Interviewer: The target is a Myb/SANT-like DNA-binding domain-containing protein from Dreissena polymorpha, possibly just one domain of it: MAEEAKCTKSKMFTSREVDIIVDFMKENASTMRSSHASAGPGAAQKVNQLWLSLVNSVNACGSGPRTLKQVKEKWRNIVRMII

The starting binder is a nanobody: QWQLVESGGGLVQAGGSLRLSCTASGFFGIILYSGWYRQTAGNEREWVALITTEGMTNYADSVKGRFTISRDNAKNTVYLQMNSLKPEDTAVYYCTANFVNIATFEDIDYWGQGTPVTVSS

Where do they meet?

Designer: Along a helical stretch of the target from Asn48 to Cys61, the loop from Gly62 to Thr67, and the next helix, which carries Leu68, Lys69 and Lys72. All three of the nanobody's CDR loops take part, as do its framework residues Tyr37 and Trp47. Numbering runs sequentially along each chain, with no antibody scheme. Every structure and change in binding here is a prediction, not a measurement.

Interviewer: Call the best design so far the template, with each variant built on it and compared with it. What does Tyr33→Arg/Asp109→Asn do?

Designer: Tyr33 in CDR1 rests against target Pro65, while Asp109 in CDR3 grazes target Thr67. The variant ranks far lower, with no reliable placement on the target. Aromatic rings stack well on proline, so losing the tyrosine is a plausible cause, though the mutations are not separated.

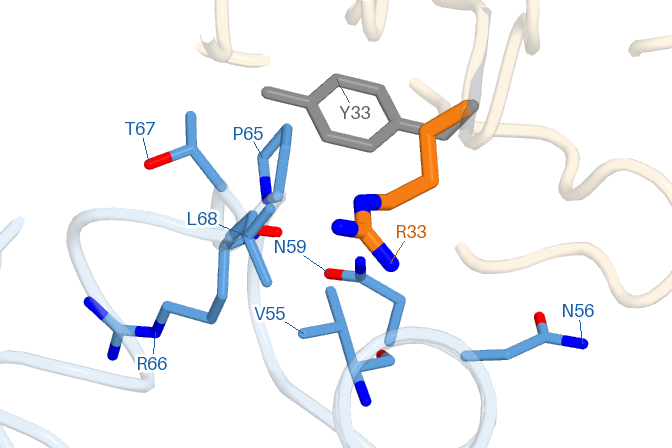
Tyr33→Arg overlaid on the template's pose near target Pro65 and Thr67, with the old side chain gray, the new one orange and target residues blue. Only one of the repeated predictions is pictured each time, with dashes for its possible hydrogen bonds; the text counts only contacts that most of the models share.

Interviewer: What about Thr52→His/Phe105→Asn?

Designer: Thr52 in CDR2 hydrogen-bonds to target Asn56 and touches Asn59. Phe105 in CDR3 lies against target Asn48, Trp51, Leu52 and Leu68. Predicted binding is much weaker, and the complex is uncertain. Asparagine probably covers that largely hydrophobic patch poorly, and histidine may also crowd the helix.

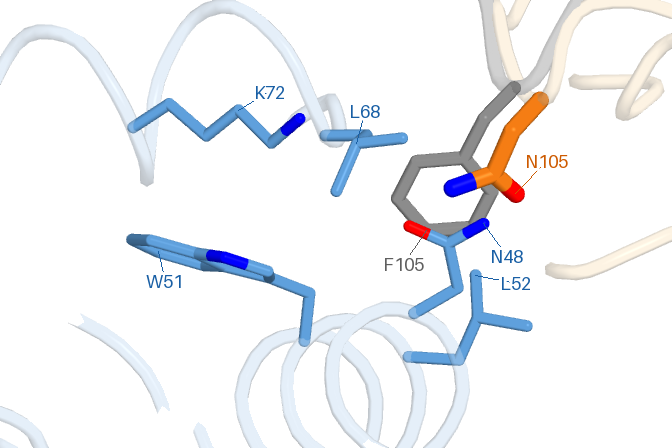
Phe105→Asn overlaid on the template's pose, beside target Trp51, Leu52 and Leu68.

Interviewer: And Tyr33→Gln/Asp107→Glu/Asp109→Glu?

Designer: Tyr33 and Asp109 face the target loop, as before. Asp107 in CDR3 touches target Leu68 and hydrogen-bonds to the Lys69 backbone. This ranks far lower, without a dependable structure. The missing ring could be responsible, or glutamate could be too long for that backbone bond.

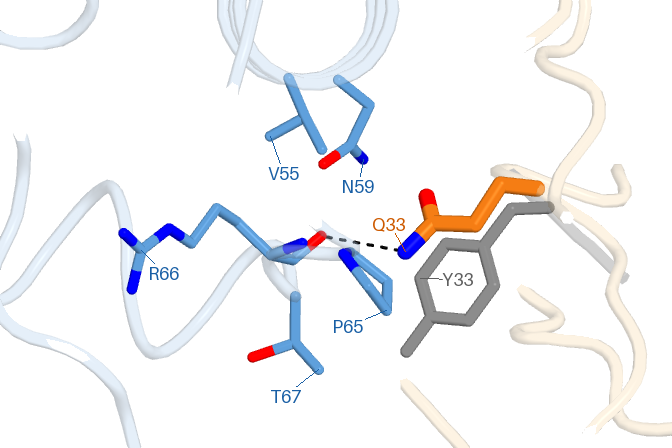
Tyr33→Gln near target Pro65, Arg66 and Thr67.

Interviewer: How does Met56→Phe/Asn58→Ile fare in CDR2?

Designer: Met56 touches target Ala60, and Asn58 hydrogen-bonds to the backbone of target Asn59 and Gly62. The variant ranks lower, and its position is unclear. Isoleucine's side chain cannot form those bonds, which may matter, but so might the bulky phenylalanine.

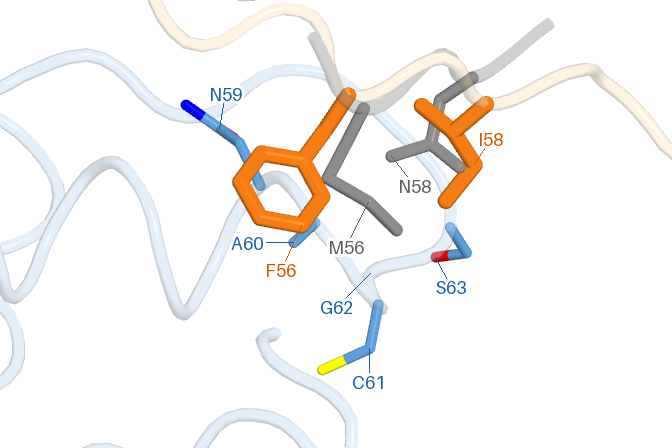
Met56→Phe/Asn58→Ile beside target Asn59, Ala60 and Gly62.

Interviewer: What happens with Thr52→Leu/Val100→Met/Asp107→Tyr?

Designer: Val100 in CDR3 contacts target Leu52 and Leu68, while Thr52 and Asp107 bond to target Asn56 and Lys69 respectively. Predicted binding is far weaker, and no convincing arrangement emerges. Every side chain grows, so crowding and lost hydrogen bonds are both possible causes.

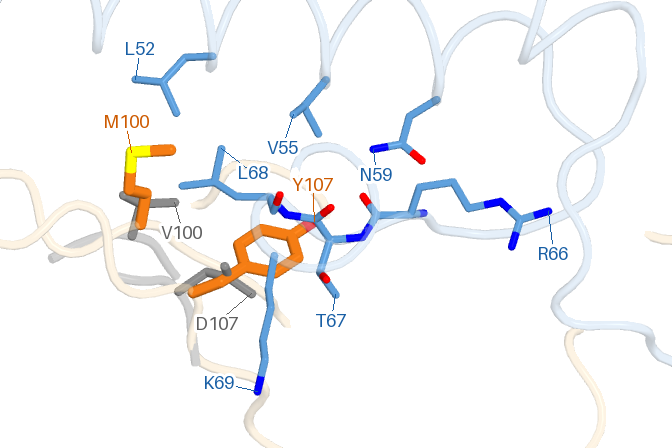
Val100→Met/Asp107→Tyr overlaid on the template's pose, near target Leu52, Leu68 and Lys69.

Interviewer: And Glu54→Asp/Met56→Thr/Asn98→Ile?

Designer: Glu54 in CDR2 lies against target Asn56, Met56 against target Ala60, and Asn98 in CDR3 against target Thr67. The combination ranks much lower. There is no trustworthy structure to show which mutation is responsible.

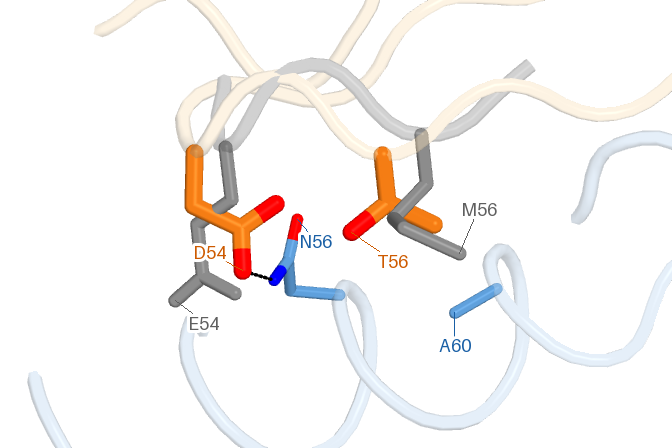
Glu54→Asp/Met56→Thr with target Asn56 and Ala60.

Interviewer: What does Glu54→Asp do alone?

Designer: It shortens the side chain touching target Asn56 and keeps its charge. Predicted binding is about the same. Aspartate only brushes that asparagine, and binder Thr52 loses its hydrogen bond to it, so neither interaction seems essential. The preceding drop therefore more likely involves Met56→Thr or Asn98→Ile.

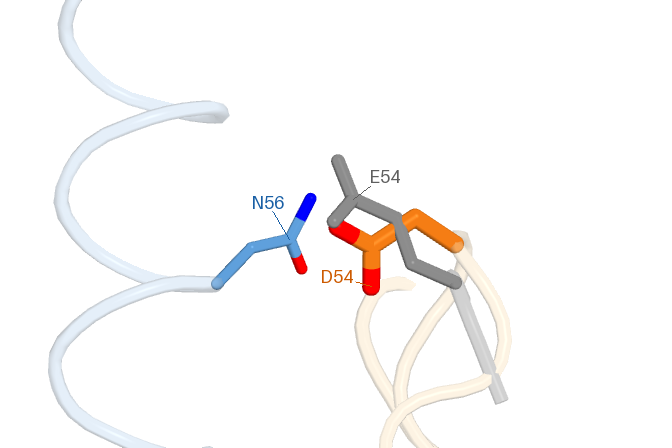
Glu54→Asp beside target Asn56.

Interviewer: How about Met56→Ala/Asp109→Thr?

Designer: Met56 sits on target Ala60, and Asp109 hardly reaches target Thr67. This variant ranks higher and becomes the template. The new residues make much the same contacts, while binder Thr52 loses its bond to target Asn56. The contacts do not explain the gain, and neither mutation can be credited alone.

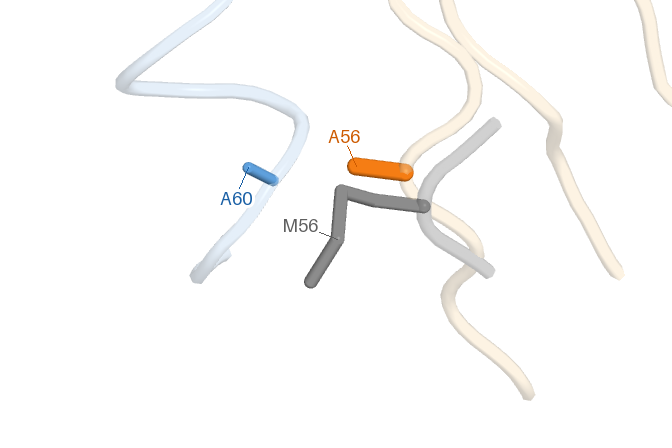
Met56→Ala next to target Ala60.

Interviewer: And Glu54→Asp on this template?

Designer: Glu54 still leans on target Asn56. Again the ranking is essentially unchanged, so the template keeps glutamate. Aspartate makes only a glancing contact, suggesting that the extra reach matters little.

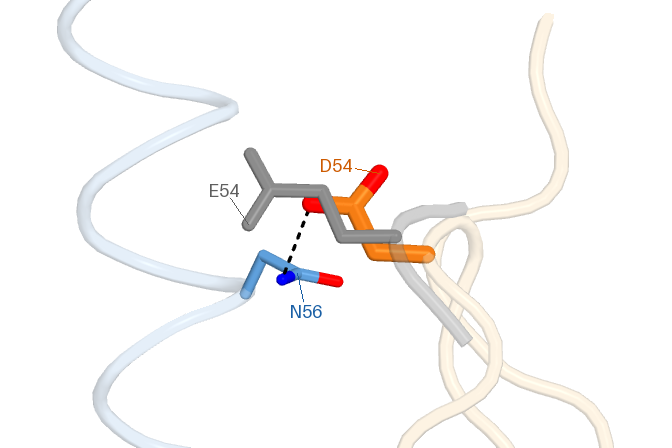
Glu54→Asp with target Asn56.

Interviewer: What comes of Phe105→Thr?

Designer: It removes the ring covering target Asn48, Trp51, Leu52 and Leu68. Predicted binding is weaker. Threonine hydrogen-bonds to target Lys72 but leaves Trp51 and Leu52. Elsewhere in CDR3, Ile102 picks up target Asn48, Gln49 and Leu52, while Asn98 loses target Thr67, and Val100 and Asp107 lose target Leu68. The new contacts apparently cannot make up for a large hydrophobic ring and the packing around it.

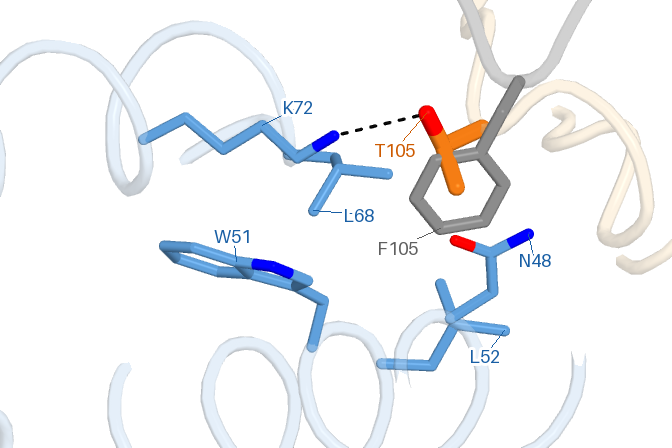
Phe105→Thr among target Trp51, Leu52, Leu68 and Lys72.

Interviewer: What about Thr53→Ser?

Designer: Thr53 in CDR2 hydrogen-bonds to target Asn56 through its own backbone. With serine, predicted binding is stronger, and the mutation joins the template. Serine keeps that bond and adds one from its side chain, and binder Thr52 regains its bond to the same asparagine. Dropping the methyl group may let the hydroxyl turn toward the target.

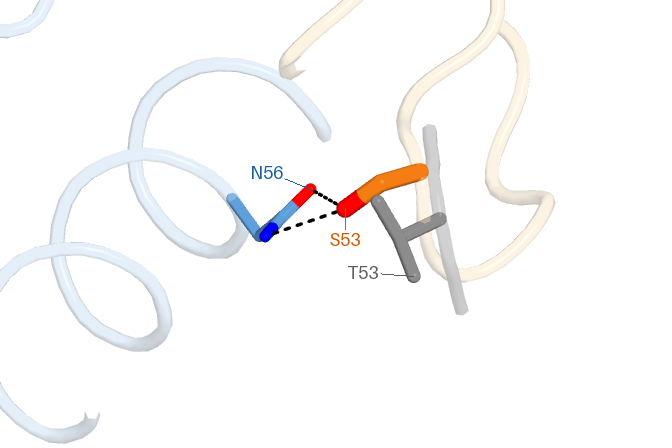
Thr53→Ser beside target Asn56.

Interviewer: And Leu50→Met/Val100→Trp?

Designer: Leu50 in CDR2 nestles against target Asn59 and Pro65, and Val100 against target Leu68. The pair ranks far lower, with no settled binding geometry. Tryptophan may be too large for valine's space, although methionine could also fit less well than leucine.

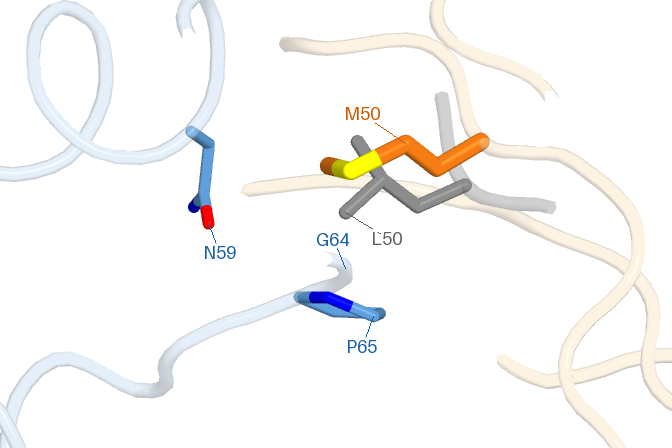
Leu50→Met near target Asn59, Gly64 and Pro65.

Interviewer: How does Leu32→Gln/Ser53→His/Phe105→Thr compare?

Designer: Leu32 in CDR1 touches target Val55 and Leu68, Ser53 bonds to target Asn56, and Phe105 covers its patch, now including target Lys72. The variant ranks lower. Glutamine bonds to the backbone of target Leu52 but gives up Leu68. Histidine scarcely meets target Asn56, which bonds to binder Glu54 instead. Threonine again bonds to target Lys72 and loses Trp51 and Leu52. Trading hydrophobic packing for polar contacts seems unfavorable here, as it does with Phe105→Thr alone.

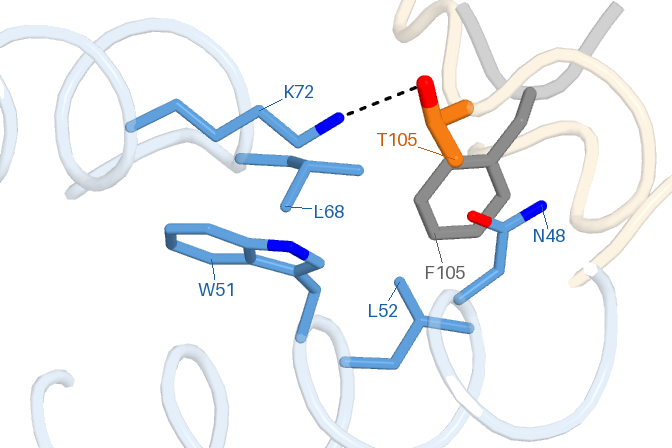
Phe105→Thr with target Asn48, Trp51, Leu52, Leu68 and Lys72.

Interviewer: What does Ser53→Leu/Val100→Asp do?

Designer: Ser53 supplies hydrogen bonds to target Asn56, and Val100 meets target Leu68. Predicted binding is much weaker, and the placement is unreliable. Burying a charge beside leucine is probably costly, and losing the serine hydroxyl may add to that.

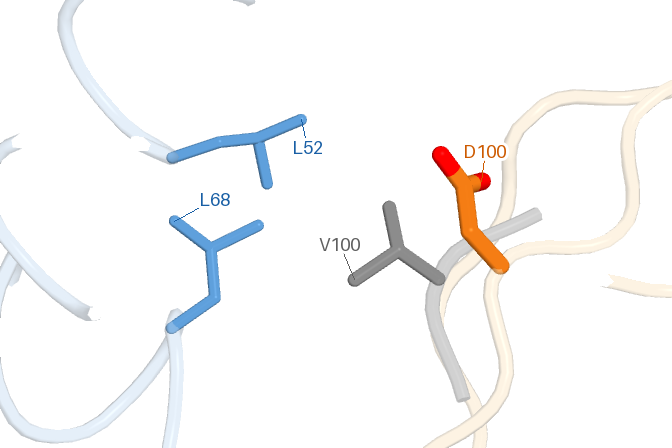
Val100→Asp overlaid on the template's pose, near target Leu52 and Leu68.

Interviewer: And Asn58→Tyr/Phe105→Ser/Thr109→Arg?

Designer: Asn58 holds the target backbone at Asn59 and Gly62, Phe105 covers the hydrophobic patch, and Thr109 skims target Thr67. This ranks far below the template and yields no credible complex. Removing both the amide and the ring plausibly loosens separate parts of the interface, while arginine's role is unknown.

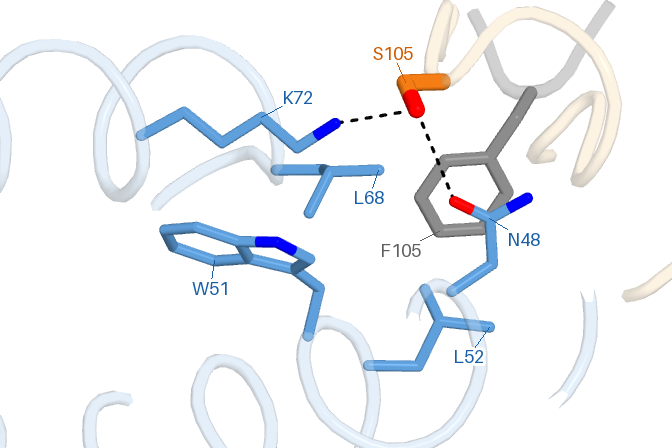
Phe105→Ser facing target Trp51, Leu52 and Leu68.

Interviewer: What happens with Phe28→Thr/Glu54→Asp/Ala103→Gly?

Designer: Phe28 in CDR1 and Ala103 in CDR3 have no consistent target contact, and Glu54 touches target Asn56. The variant ranks higher, so all three mutations enter the template. Thr28 and Gly103 make no lasting contact either. Asp54 and Thr52 rest against target Asn56, which loses its hydrogen bonds to binder Thr52 and the binder Ser53 backbone. These contacts offer no clear explanation. Since Glu54→Asp alone is neutral on earlier templates, the other mutations may help through loop shape, but that is conjecture.

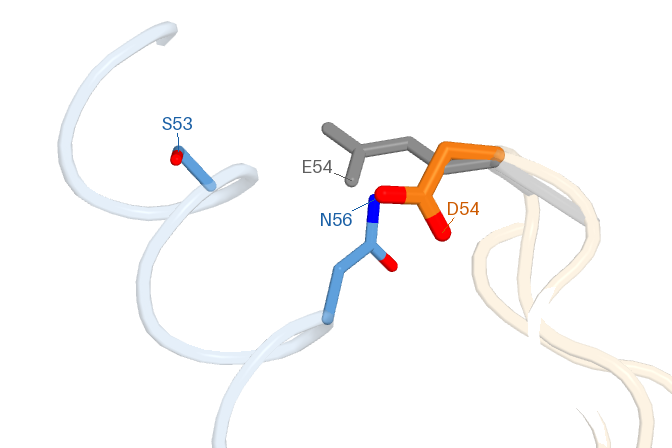
Glu54→Asp near the target's Ser53 and Asn56.

Interviewer: How about Thr52→Tyr?

Designer: Thr52 is tucked against target Asn56 and Asn59. Predicted binding is far weaker with tyrosine, which keeps only the Asn59 contact. Binder Leu32 also loses target Leu52 and Leu68, and binder Trp47 loses target Pro65. The large ring probably wedges the surfaces apart, consistent with the low ranks of the variants carrying histidine or leucine here.

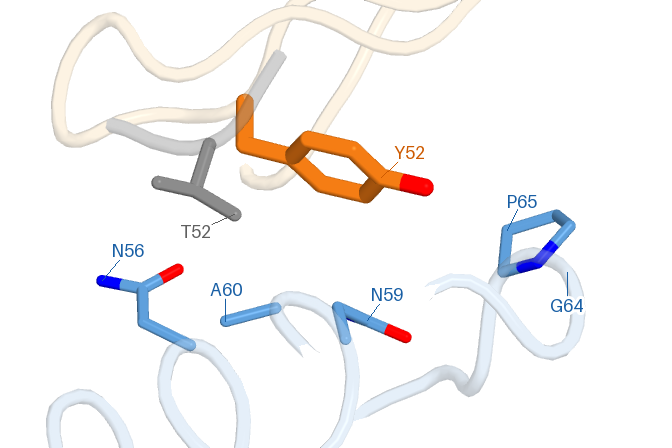
Thr52→Tyr beside target Asn56, Asn59 and Pro65.

Interviewer: Which design ranks highest overall?

Designer: The one carrying Phe28→Thr/Thr53→Ser/Glu54→Asp/Met56→Ala/Ala103→Gly/Asp109→Thr. It ranks far higher than the start, and its interface is predicted with confidence. Its sequence is: QWQLVESGGGLVQAGGSLRLSCTASGFTGIILYSGWYRQTAGNEREWVALITSDGATNYADSVKGRFTISRDNAKNTVYLQMNSLKPEDTAVYYCTANFVNIGTFEDITYWGQGTPVTVSS

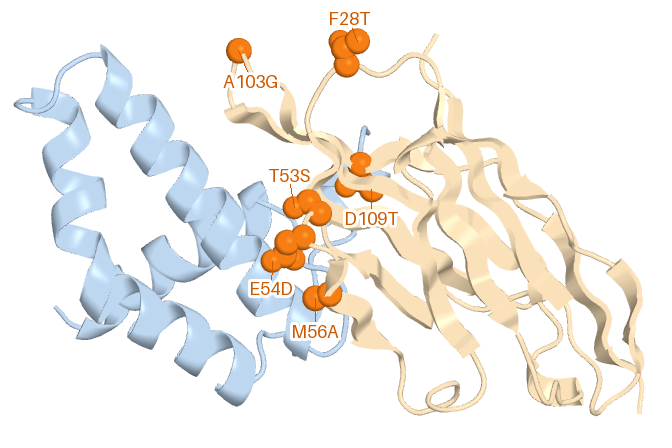
The whole final complex, with the target pale blue, the binder pale orange and side chains that differ from the start as orange spheres.

Interviewer: So what does this target want from a binder?

Designer: The predictions favor hydrophobic cover for target Trp51, Leu52, Val55 and Leu68, supplied by the binder's aromatic Phe105 with Leu32 and Val100. Target Pro65 is surrounded by binder Tyr33, Tyr37, Trp47 and Leu50. Facing target Asn56, they favor small hydroxyl-bearing residues, binder Thr52 and Ser53, with either acidic residue at position 54. The best design also keeps Asn58 and Asp107, short polar side chains that bond to the target backbone, along with Asn98 against target Thr67.

The evidence is clearest at binder positions 52, 53 and 105, where single mutations change the ranking; elsewhere it rests mostly on combinations and modelled contacts. The predictions argue against a bulky residue at 52 or a small polar one at 105, even one that adds a hydrogen bond. More tentatively, they disfavor bulk or charge at 100, losing the ring at 33, and replacing the backbone-binding side chains at 58 and 107.